A glutamate lay in the middle of the binding site on the DUF177 domain-containing protein from Saprospira, a charged residue sharing its helix with a tyrosine, a valine and a leucine. A 79-residue helical minibinder was modelled against this surface. All structures and binding effects described here were computed, not measured.

Target sequence: MKHLRAYAINFLSLADGQHQFDYELNEKFLSAFEDAPLDQAQVVVKLQMLKKQQFMQLDFQLSGHVPAQCDLCGQDFDLPIALDEQMIVKFVHELPELPEPELIYLQHGASQLDLANTLYELLVLAIPIRKVHPDEGCPAEILDLLDQYSQLPEEEEEEETPSSSVWDALKDLDLE

Starting binder: VSEEEERELLREASELVTEEARELGMSDEEIERNPGFRLAVAWIERFVLYLISKGRDVREYLSDPFQRRFLRRRIRRYL

Structure prediction before any mutation:
């Protein structure tokens, strides 16, 4: 589709050094991919490119939401997604038959880096396996039911782990 | 991941390629002779190694219907 031209970079006119590009991955973007496992997204990509004579380094930062059904409560919601990924663009004389997942190959003399397929694959990779509402976002009656079950026989919950402090520690660590 | 566990995961992933080839109507003889089948197996094996390098749970990934749908369609491009 013609709208995929927005996801290509004409890098020959760019000076060596750092460049930034922003993309939106949405329904229009996904419509170009027959194999897409989803048809809706609201994802922003921030791309930092380090352009060098012999290669380019691409640092992708994806963030946004995709529609999903919550694995805990069964309701439809906008699932937050995020992915940071680095890829290397290498210039080669002959394109390899079997590309490496973290590498992009261009033939010498190429003027355009087409990122549409790369961004599509990164989007799919960014979707988590377990899809649940963040931060107790499920309907209140479901959360109340879960609280009711968590208060029943606590002796087997986690004898060596303080329940509230463990969850607070994970939140405080800001690591995922 | 142990070397033995890695080998098992690669075998499990290659079974997905076989499943897809059979859904396309390929016989066992056609599968053994198809250069595209070998490329698809090589591709998914490299993808599994990539997942391992990122600390992802490979079996969970391969069993998820969403991710399997993506993988099956990528495999089909080689067949």
């Amino acid at each position: 589709m013609k709208h995929l031209r927005a996801y290509a970079i004409n890098f020959l006119s760019l000076a060596d050094g750092q460049h930034q590009f922003d993309y939106e991955l949405n329904e229009k973007f996904l419509s170009a991919f027959e194999d897409a496992p989803l048809d809706q997204a609201q994802v922003v990509v921030k791309l930092q490119m380090l352009k060098k004579q012999q290669f380019m380094q691409l640092d992708f930062q994806l963030s946004g939401h995709v529609p999903a059904q919550c694995d805990l409560c069964g309701q439809d919601f906008d699932l937050p997604i995020a992915l940071d990924e680095q890829m290397i663009v290498k210039f080669v004389h002959e394109l390899p038959e079997l590309p490496e997942p973290e590498l992009i190959y261009l033939q010498h003399g190429a003027s355009q880096l087409d990122l549409a397929n790369t961004l599509y694959e990164l989007l799919v990779l960014a979707i988590p396996i377990r899809k649940v509402h963040p931060d107790e976002g499920c309907p209140a009656e479901i959360l109340d039911l879960l609280d009711q079950y968590s208060q029943l026989p606590e002796e087997e919950e986690e004898e060596e782990t303080p329940s509230s402090s463990v969850w607070d520690a994970l939140k405080d660590l800001d690591l995922e | 991941v142990s070397e033995e566990e890695e080998r098992e995961l690669l075998r499990e992933a290659s079974e997905l390629v076989t499943e897809e080839a059979r859904e396309l109507g390929m016989s066992d003889e056609e599968i053994e002779r198809n250069p595209g089948f070998r490329l698809a197996v090589a591709w998914i094996e490299r993808f599994v190694l990539y997942l391992i390098s990122k600390g992802r749970d490979v079996r969970e990934y391969l069993s998820d219907p969403f991710q399997r749908r993506f993988l099956r369609r990528r495999i089909r491009r080689y067949l």

That target glutamate, Glu121, formed a salt bridge with binder Arg74. Also in binder helix 5, Phe66 and Phe70 covered a patch around target Pro37, while in helix 3, Tyr50 and Lys54 met target Glu85. Each trial made one replacement in the template, meaning the best binder up to that point.

## Trial 1: p.Phe47Met

Once p.Phe47Met was introduced, the predicted interaction between binder and target strengthened. In helix 3, the phenylalanine had only grazed target Leu125, whereas methionine settled against it, perhaps because a flexible chain fitted where a rigid ring could not. Binder Tyr50 also moved against target Glu85 and away from Pro101. The replacement was carried forward.

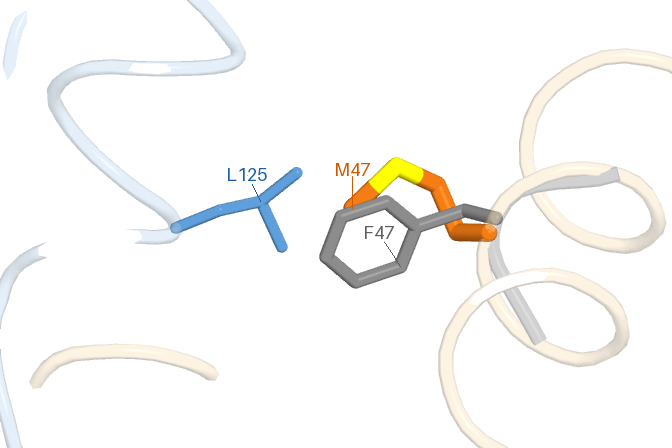
The p.Phe47Met replacement beside target Leu125, with the old binder laid onto the new pose, the old side chain gray, the new one orange and the target blue. Here and below, any dashes link polar atoms that lie close in one sampled model; the discussion ignores those that don't recur across predictions.

## Trial 2: p.Arg69Trp

The p.Arg69Trp variant's predicted affinity sank far below the template's. Arg69, in binder helix 5, had made only glancing contact with target Pro37. With tryptophan there, the binder could not be placed reliably, so no new contacts were available to explain the loss. The template was retained.

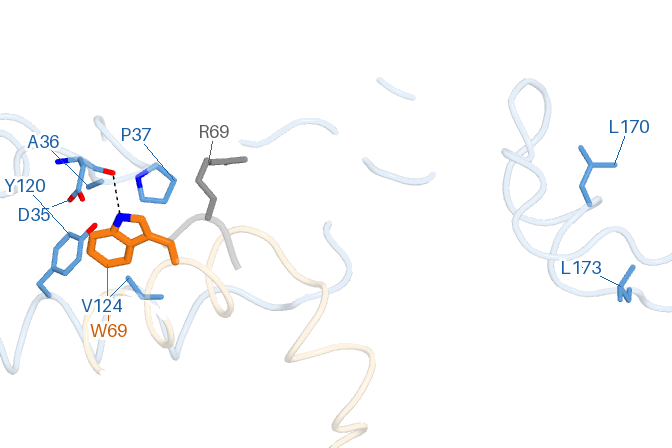
The p.Arg69Trp replacement with target residues including Asp35, Ala36, Pro37, Tyr120 and Val124.

## Trial 3: p.Ala42Phe

The computed verdict on p.Ala42Phe was strongly beneficial. Alanine in helix 3 had scarcely reached target Pro99, but phenylalanine lay against Leu95, Pro96 and Pro99 of a target loop and Tyr105 of a strand. Burying this largely nonpolar patch under a ring probably supplied the gain. Binder Arg46 also acquired a hydrogen bond to the backbone of target Pro101, and binder Leu49 met target Pro99. This variant became the template.

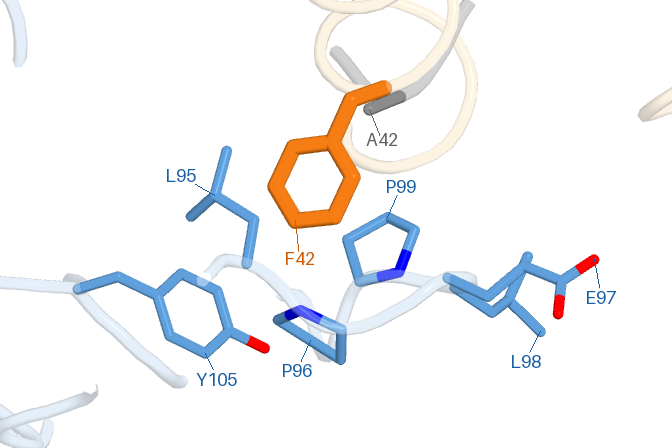
The p.Ala42Phe replacement with target Leu95 through Pro99 and Tyr105.

## Trial 4: p.Ser53Arg

The predicted affinity class for p.Ser53Arg was essentially unaltered. Serine in helix 3 had no lasting partner, and arginine formed a salt bridge with target Glu102. The attraction may only have repaid the cost of stripping water from the charges and immobilizing a long side chain. The binder kept Ser53.

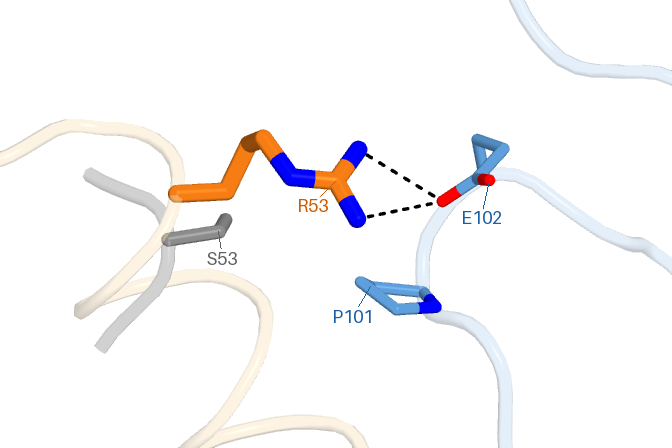
The p.Ser53Arg replacement with target Pro101 and Glu102.

## Trial 5: p.Arg74Leu

The p.Arg74Leu variant was expected to bind much more weakly than the template. From helix 5, arginine had formed salt bridges with target Asp35 and Glu121, hydrogen-bonded to Asn117 and rested on Tyr120. Leucine merely brushed target Glu121, and binder Gln67 and Arg73 lost hydrogen bonds to the target backbone. A shorter, uncharged side chain apparently could not serve this acidic part of the site, and the replacement was dropped.

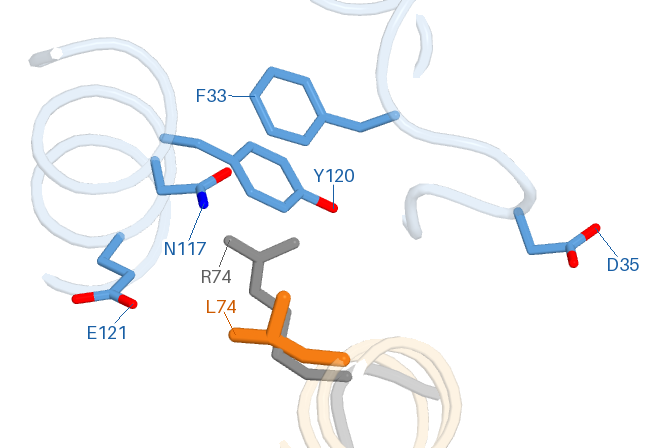
The p.Arg74Leu replacement with target Phe33, Asp35, Asn117, Tyr120 and Glu121.

## Trial 6: p.Arg73Asn

With p.Arg73Asn in place, the modelled interaction strengthened. Arginine in helix 5 had touched target Asp35 and hydrogen-bonded to the backbone of Ala36. Asparagine bonded instead to target Tyr120 and the backbone of Glu34, suggesting that a compact amide, able to donate and accept hydrogen bonds, suited the spot better.

The effects spread: target Asp35 exchanged its salt bridge with binder Arg74 for one with binder Arg69, which also took over the bond to target Ala36. Binder Phe42 gained contact with target Leu98, although binder Gln67 lost its backbone bond to target Ile127. The replacement joined the template.

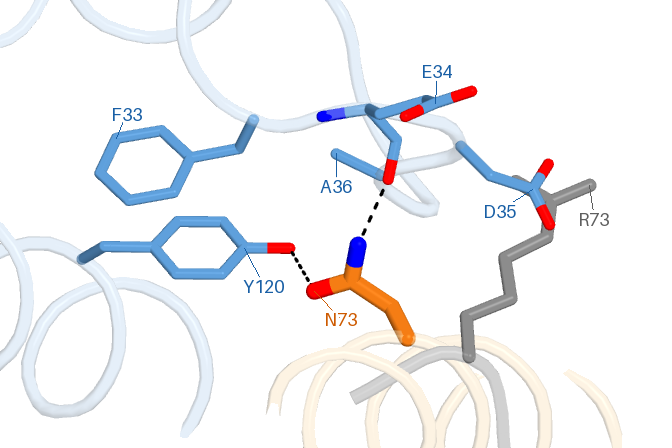
The p.Arg73Asn replacement with target Phe33 through Ala36 and Tyr120.

## Trial 7: p.Phe70Glu

The p.Phe70Glu variant's computed affinity fell far below that of the template. The ring in helix 5 had nestled among target Pro37, Tyr120, Glu121 and Val124. Glutamate still touched all but Glu121, but probably paid heavily for bringing a charge into nonpolar surroundings near another acid. Binder Trp43 also lost its hydrogen bond to target Glu121. The template kept Phe70.

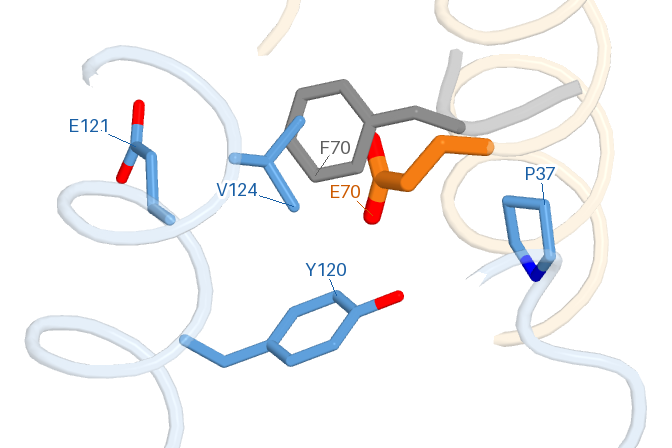
The p.Phe70Glu replacement with target Pro37, Tyr120, Glu121 and Val124.

## Trial 8: p.Glu45Asp

For p.Glu45Asp, the predicted effect was judged inconsequential. Glutamate in helix 3 had leaned on target Pro99, and aspartate touched both Pro99 and Leu98. Neither acid formed a salt bridge with the target, which may explain why shortening the chain mattered little. The replacement was not kept.

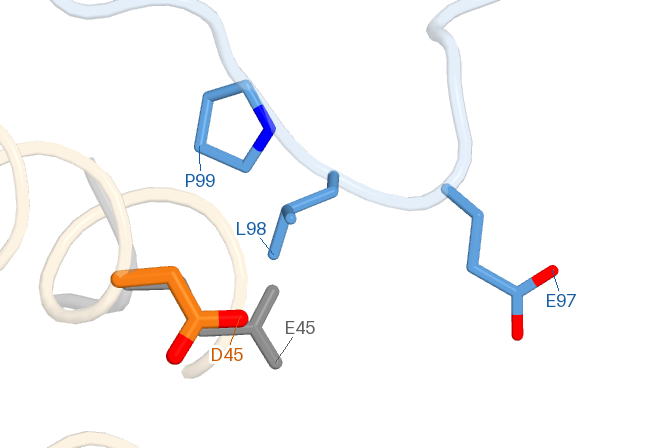
The p.Glu45Asp replacement with target Glu97, Leu98 and Pro99.

## Trial 9: p.Trp43Asn

Modelled affinity for p.Trp43Asn was classed as severely compromised. Tryptophan in helix 3 had both lain against target Glu121 and hydrogen-bonded to it. Asparagine made no stable contact: although it too can donate a hydrogen bond, it presumably lacked the reach and broad surface of the indole. Binder Met47 also parted from target Leu125, and contacts gained along binder helix 5 did not compensate. The template stood.

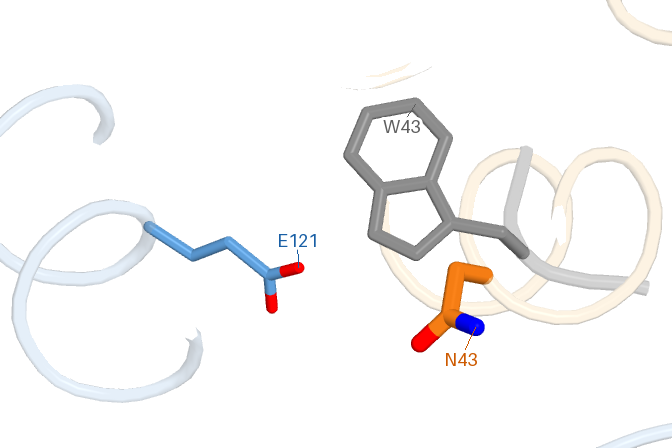
The p.Trp43Asn replacement with target Glu121.

## Trial 10: p.Lys54Gly

The p.Lys54Gly variant was predicted to show far weaker binding than the template. Lysine in helix 3 had formed a salt bridge with target Glu85, whereas glycine offered no lasting contact. The binder shifted, loosening its hold on target Pro96 and Pro99. Both the lost charge pair and glycine's tendency to destabilize helices could have contributed, and this trial did not separate them. The binder retained Lys54.

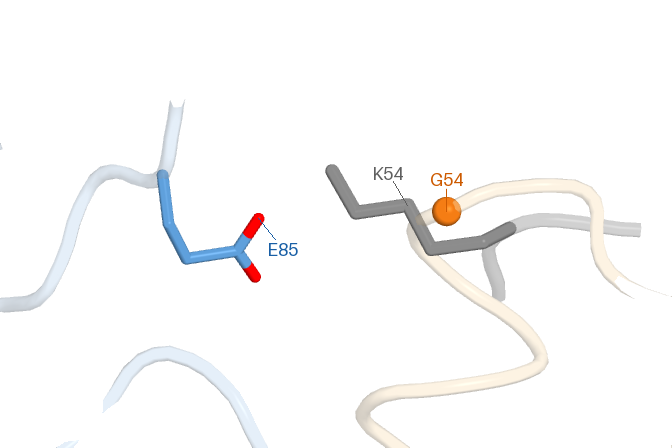
The p.Lys54Gly replacement with target Glu85.

## Trial 11: p.Glu45Ser

After p.Glu45Ser was introduced, the computed interaction persisted essentially unaltered. Serine preserved the glutamate's contact with target Pro99, suggesting that this helix 3 position needed no charge. Elsewhere, binder Phe42 reached target Glu97, while binder Arg69 gave up its salt bridge with target Asp35. The template was left unchanged.

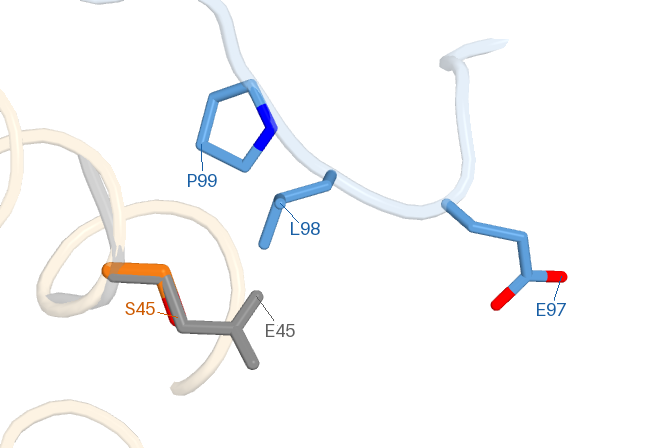
The p.Glu45Ser replacement with target Glu97, Leu98 and Pro99.

## Trial 12: p.Tyr50His

The p.Tyr50His variant's expected affinity dropped below the template's. Like tyrosine, histidine in helix 3 hydrogen-bonded to target Glu85 and touched Leu125. However, its ring no longer rested against Glu85, and binder Met47 lost contact with target Leu125. The larger tyrosine therefore seemed to provide a close fit as well as a hydrogen bond, and it was retained.

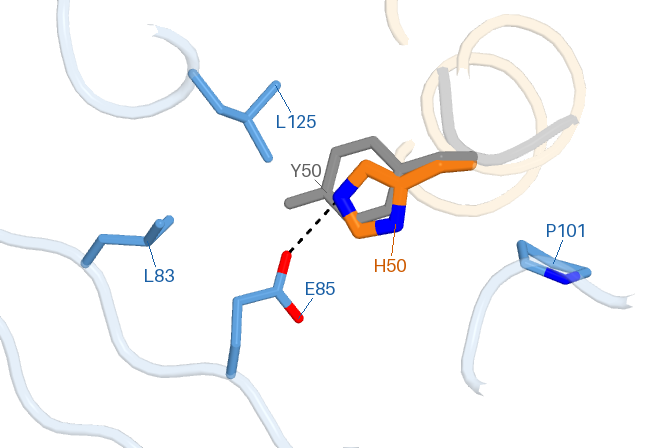
The p.Tyr50His replacement with target Leu83, Glu85, Pro101 and Leu125.

## Trial 13: p.Glu45Trp

The computed verdict on p.Glu45Trp was strongly detrimental. Glutamate had sat against target Pro99, but the tryptophan variant yielded no trustworthy bound arrangement. Since aspartate and serine had been tolerated here, excess bulk beside the target loop was a likelier cause than loss of charge, though no contacts could confirm it. The replacement was discarded.

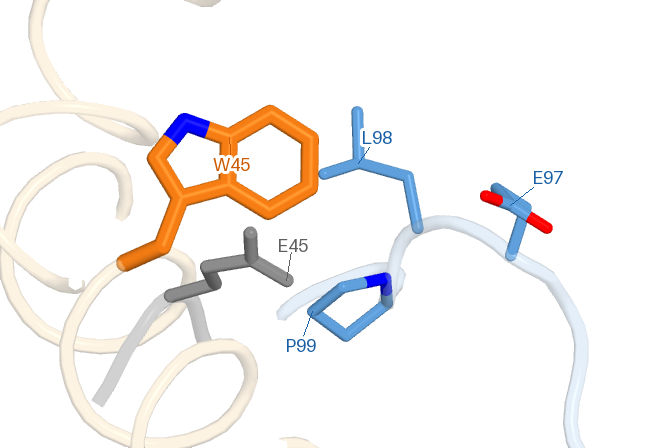
The p.Glu45Trp variant laid onto the earlier design's pose, with target Glu97, Leu98 and Pro99.

## Trial 14: p.Leu51Asp

For p.Leu51Asp, predicted affinity was greatly compromised. Leucine in helix 3 had only skimmed target Leu125, and with aspartate the binder's placement became uncertain. So faint a contact hardly explained the result. The leucine may have supported the binder's own fold, a role ill suited to a charged residue that favors helices poorly. The template kept Leu51.

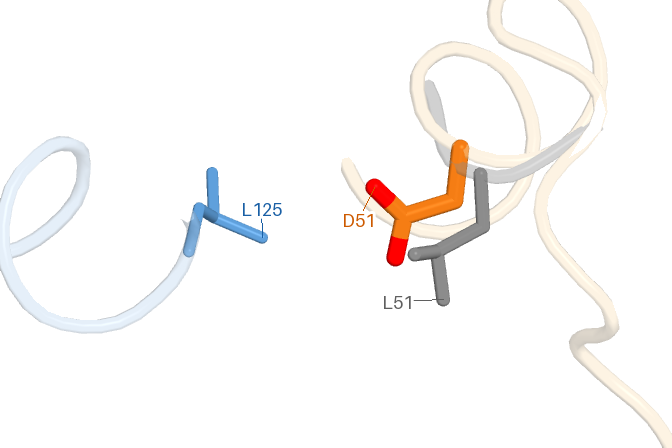
The p.Leu51Asp variant laid onto the earlier design's pose, with target Leu125.

## Trial 15: p.Phe42Glu

The p.Phe42Glu variant was expected to bind far less tightly than the template. Phenylalanine had spanned target Leu95, Pro96, Leu98, Pro99 and Tyr105, of which glutamate retained only Leu98. The binder changed position, and its Trp43 separated from target Glu121. Together with the earlier comparison against alanine, this suggested that the loop called for a broad hydrophobic surface. The replacement was rejected.

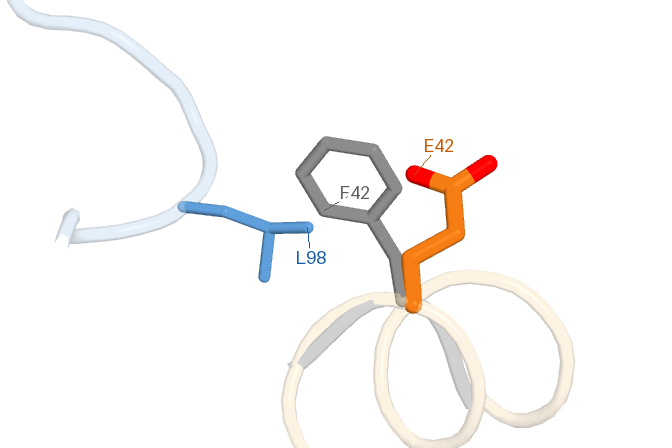
The p.Phe42Glu replacement with target Leu98, the old binder laid onto the new pose.

## Trial 16: p.Glu60His

Once p.Glu60His was introduced, the predicted interaction weakened sharply. At this helix 4 position, both glutamate and histidine lay against target Ile129, yet the binder moved on the target and its Phe42 lost touch with target Leu98. The local contacts did not account for so large an effect. The template kept Glu60.

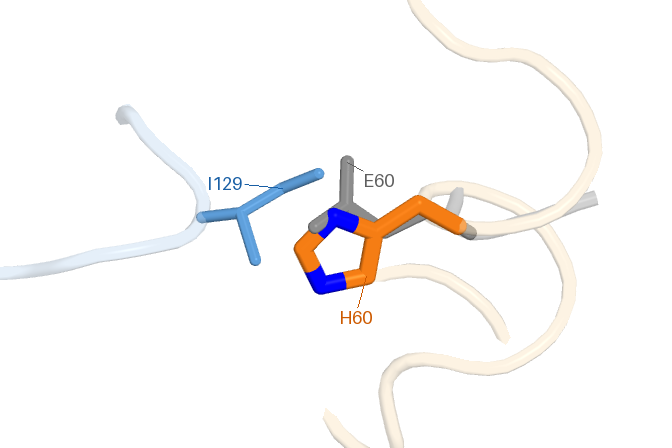
The p.Glu60His replacement with target Ile129.

## The resulting design

The best design combined p.Phe47Met, p.Ala42Phe and p.Arg73Asn. Its interface was modelled with confidence, and it was predicted to bind far better than the starting binder.

Final binder: VSEEEERELLREASELVTEEARELGMSDEEIERNPGFRLAVFWIERMVLYLISKGRDVREYLSDPFQRRFLRNRIRRYL

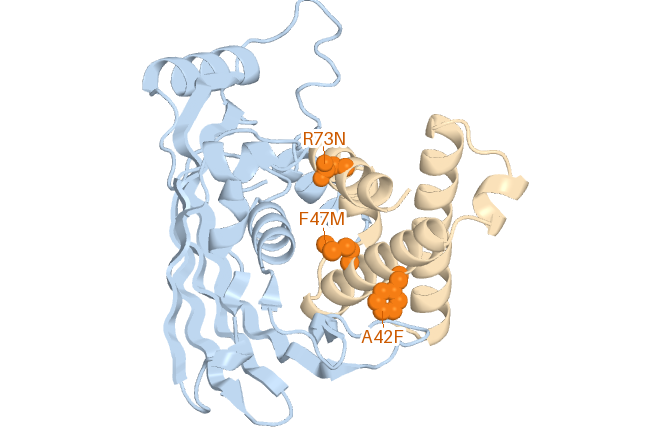
The whole final complex, with the target pale blue, the binder pale orange and the side chains that differ from the start as orange spheres.

The predictions favored hydrophobic side chains at three places: a large ring at binder position 42 against the target loop from Leu95 to Pro99, methionine at binder position 47 against target Leu125, and phenylalanine at binder position 70 among target Pro37, Tyr120 and Val124.

They also favored long-reaching partners for the target's acids, with binder Trp43 and Arg74 meeting target Glu121, and binder Tyr50 and Lys54 meeting target Glu85. At binder position 73, a short amide bonding to target Tyr120 and the Glu34 backbone was preferred to arginine. Binder position 45 accepted glutamate, aspartate or serine, and an added salt bridge from position 53 brought no clear benefit.

Within the binder, the predictions argued against acids at positions 42, 51 and 70, tryptophan at 45 and 69, histidine at 60, and the smaller side chains tried at 43, 50, 54 and 74.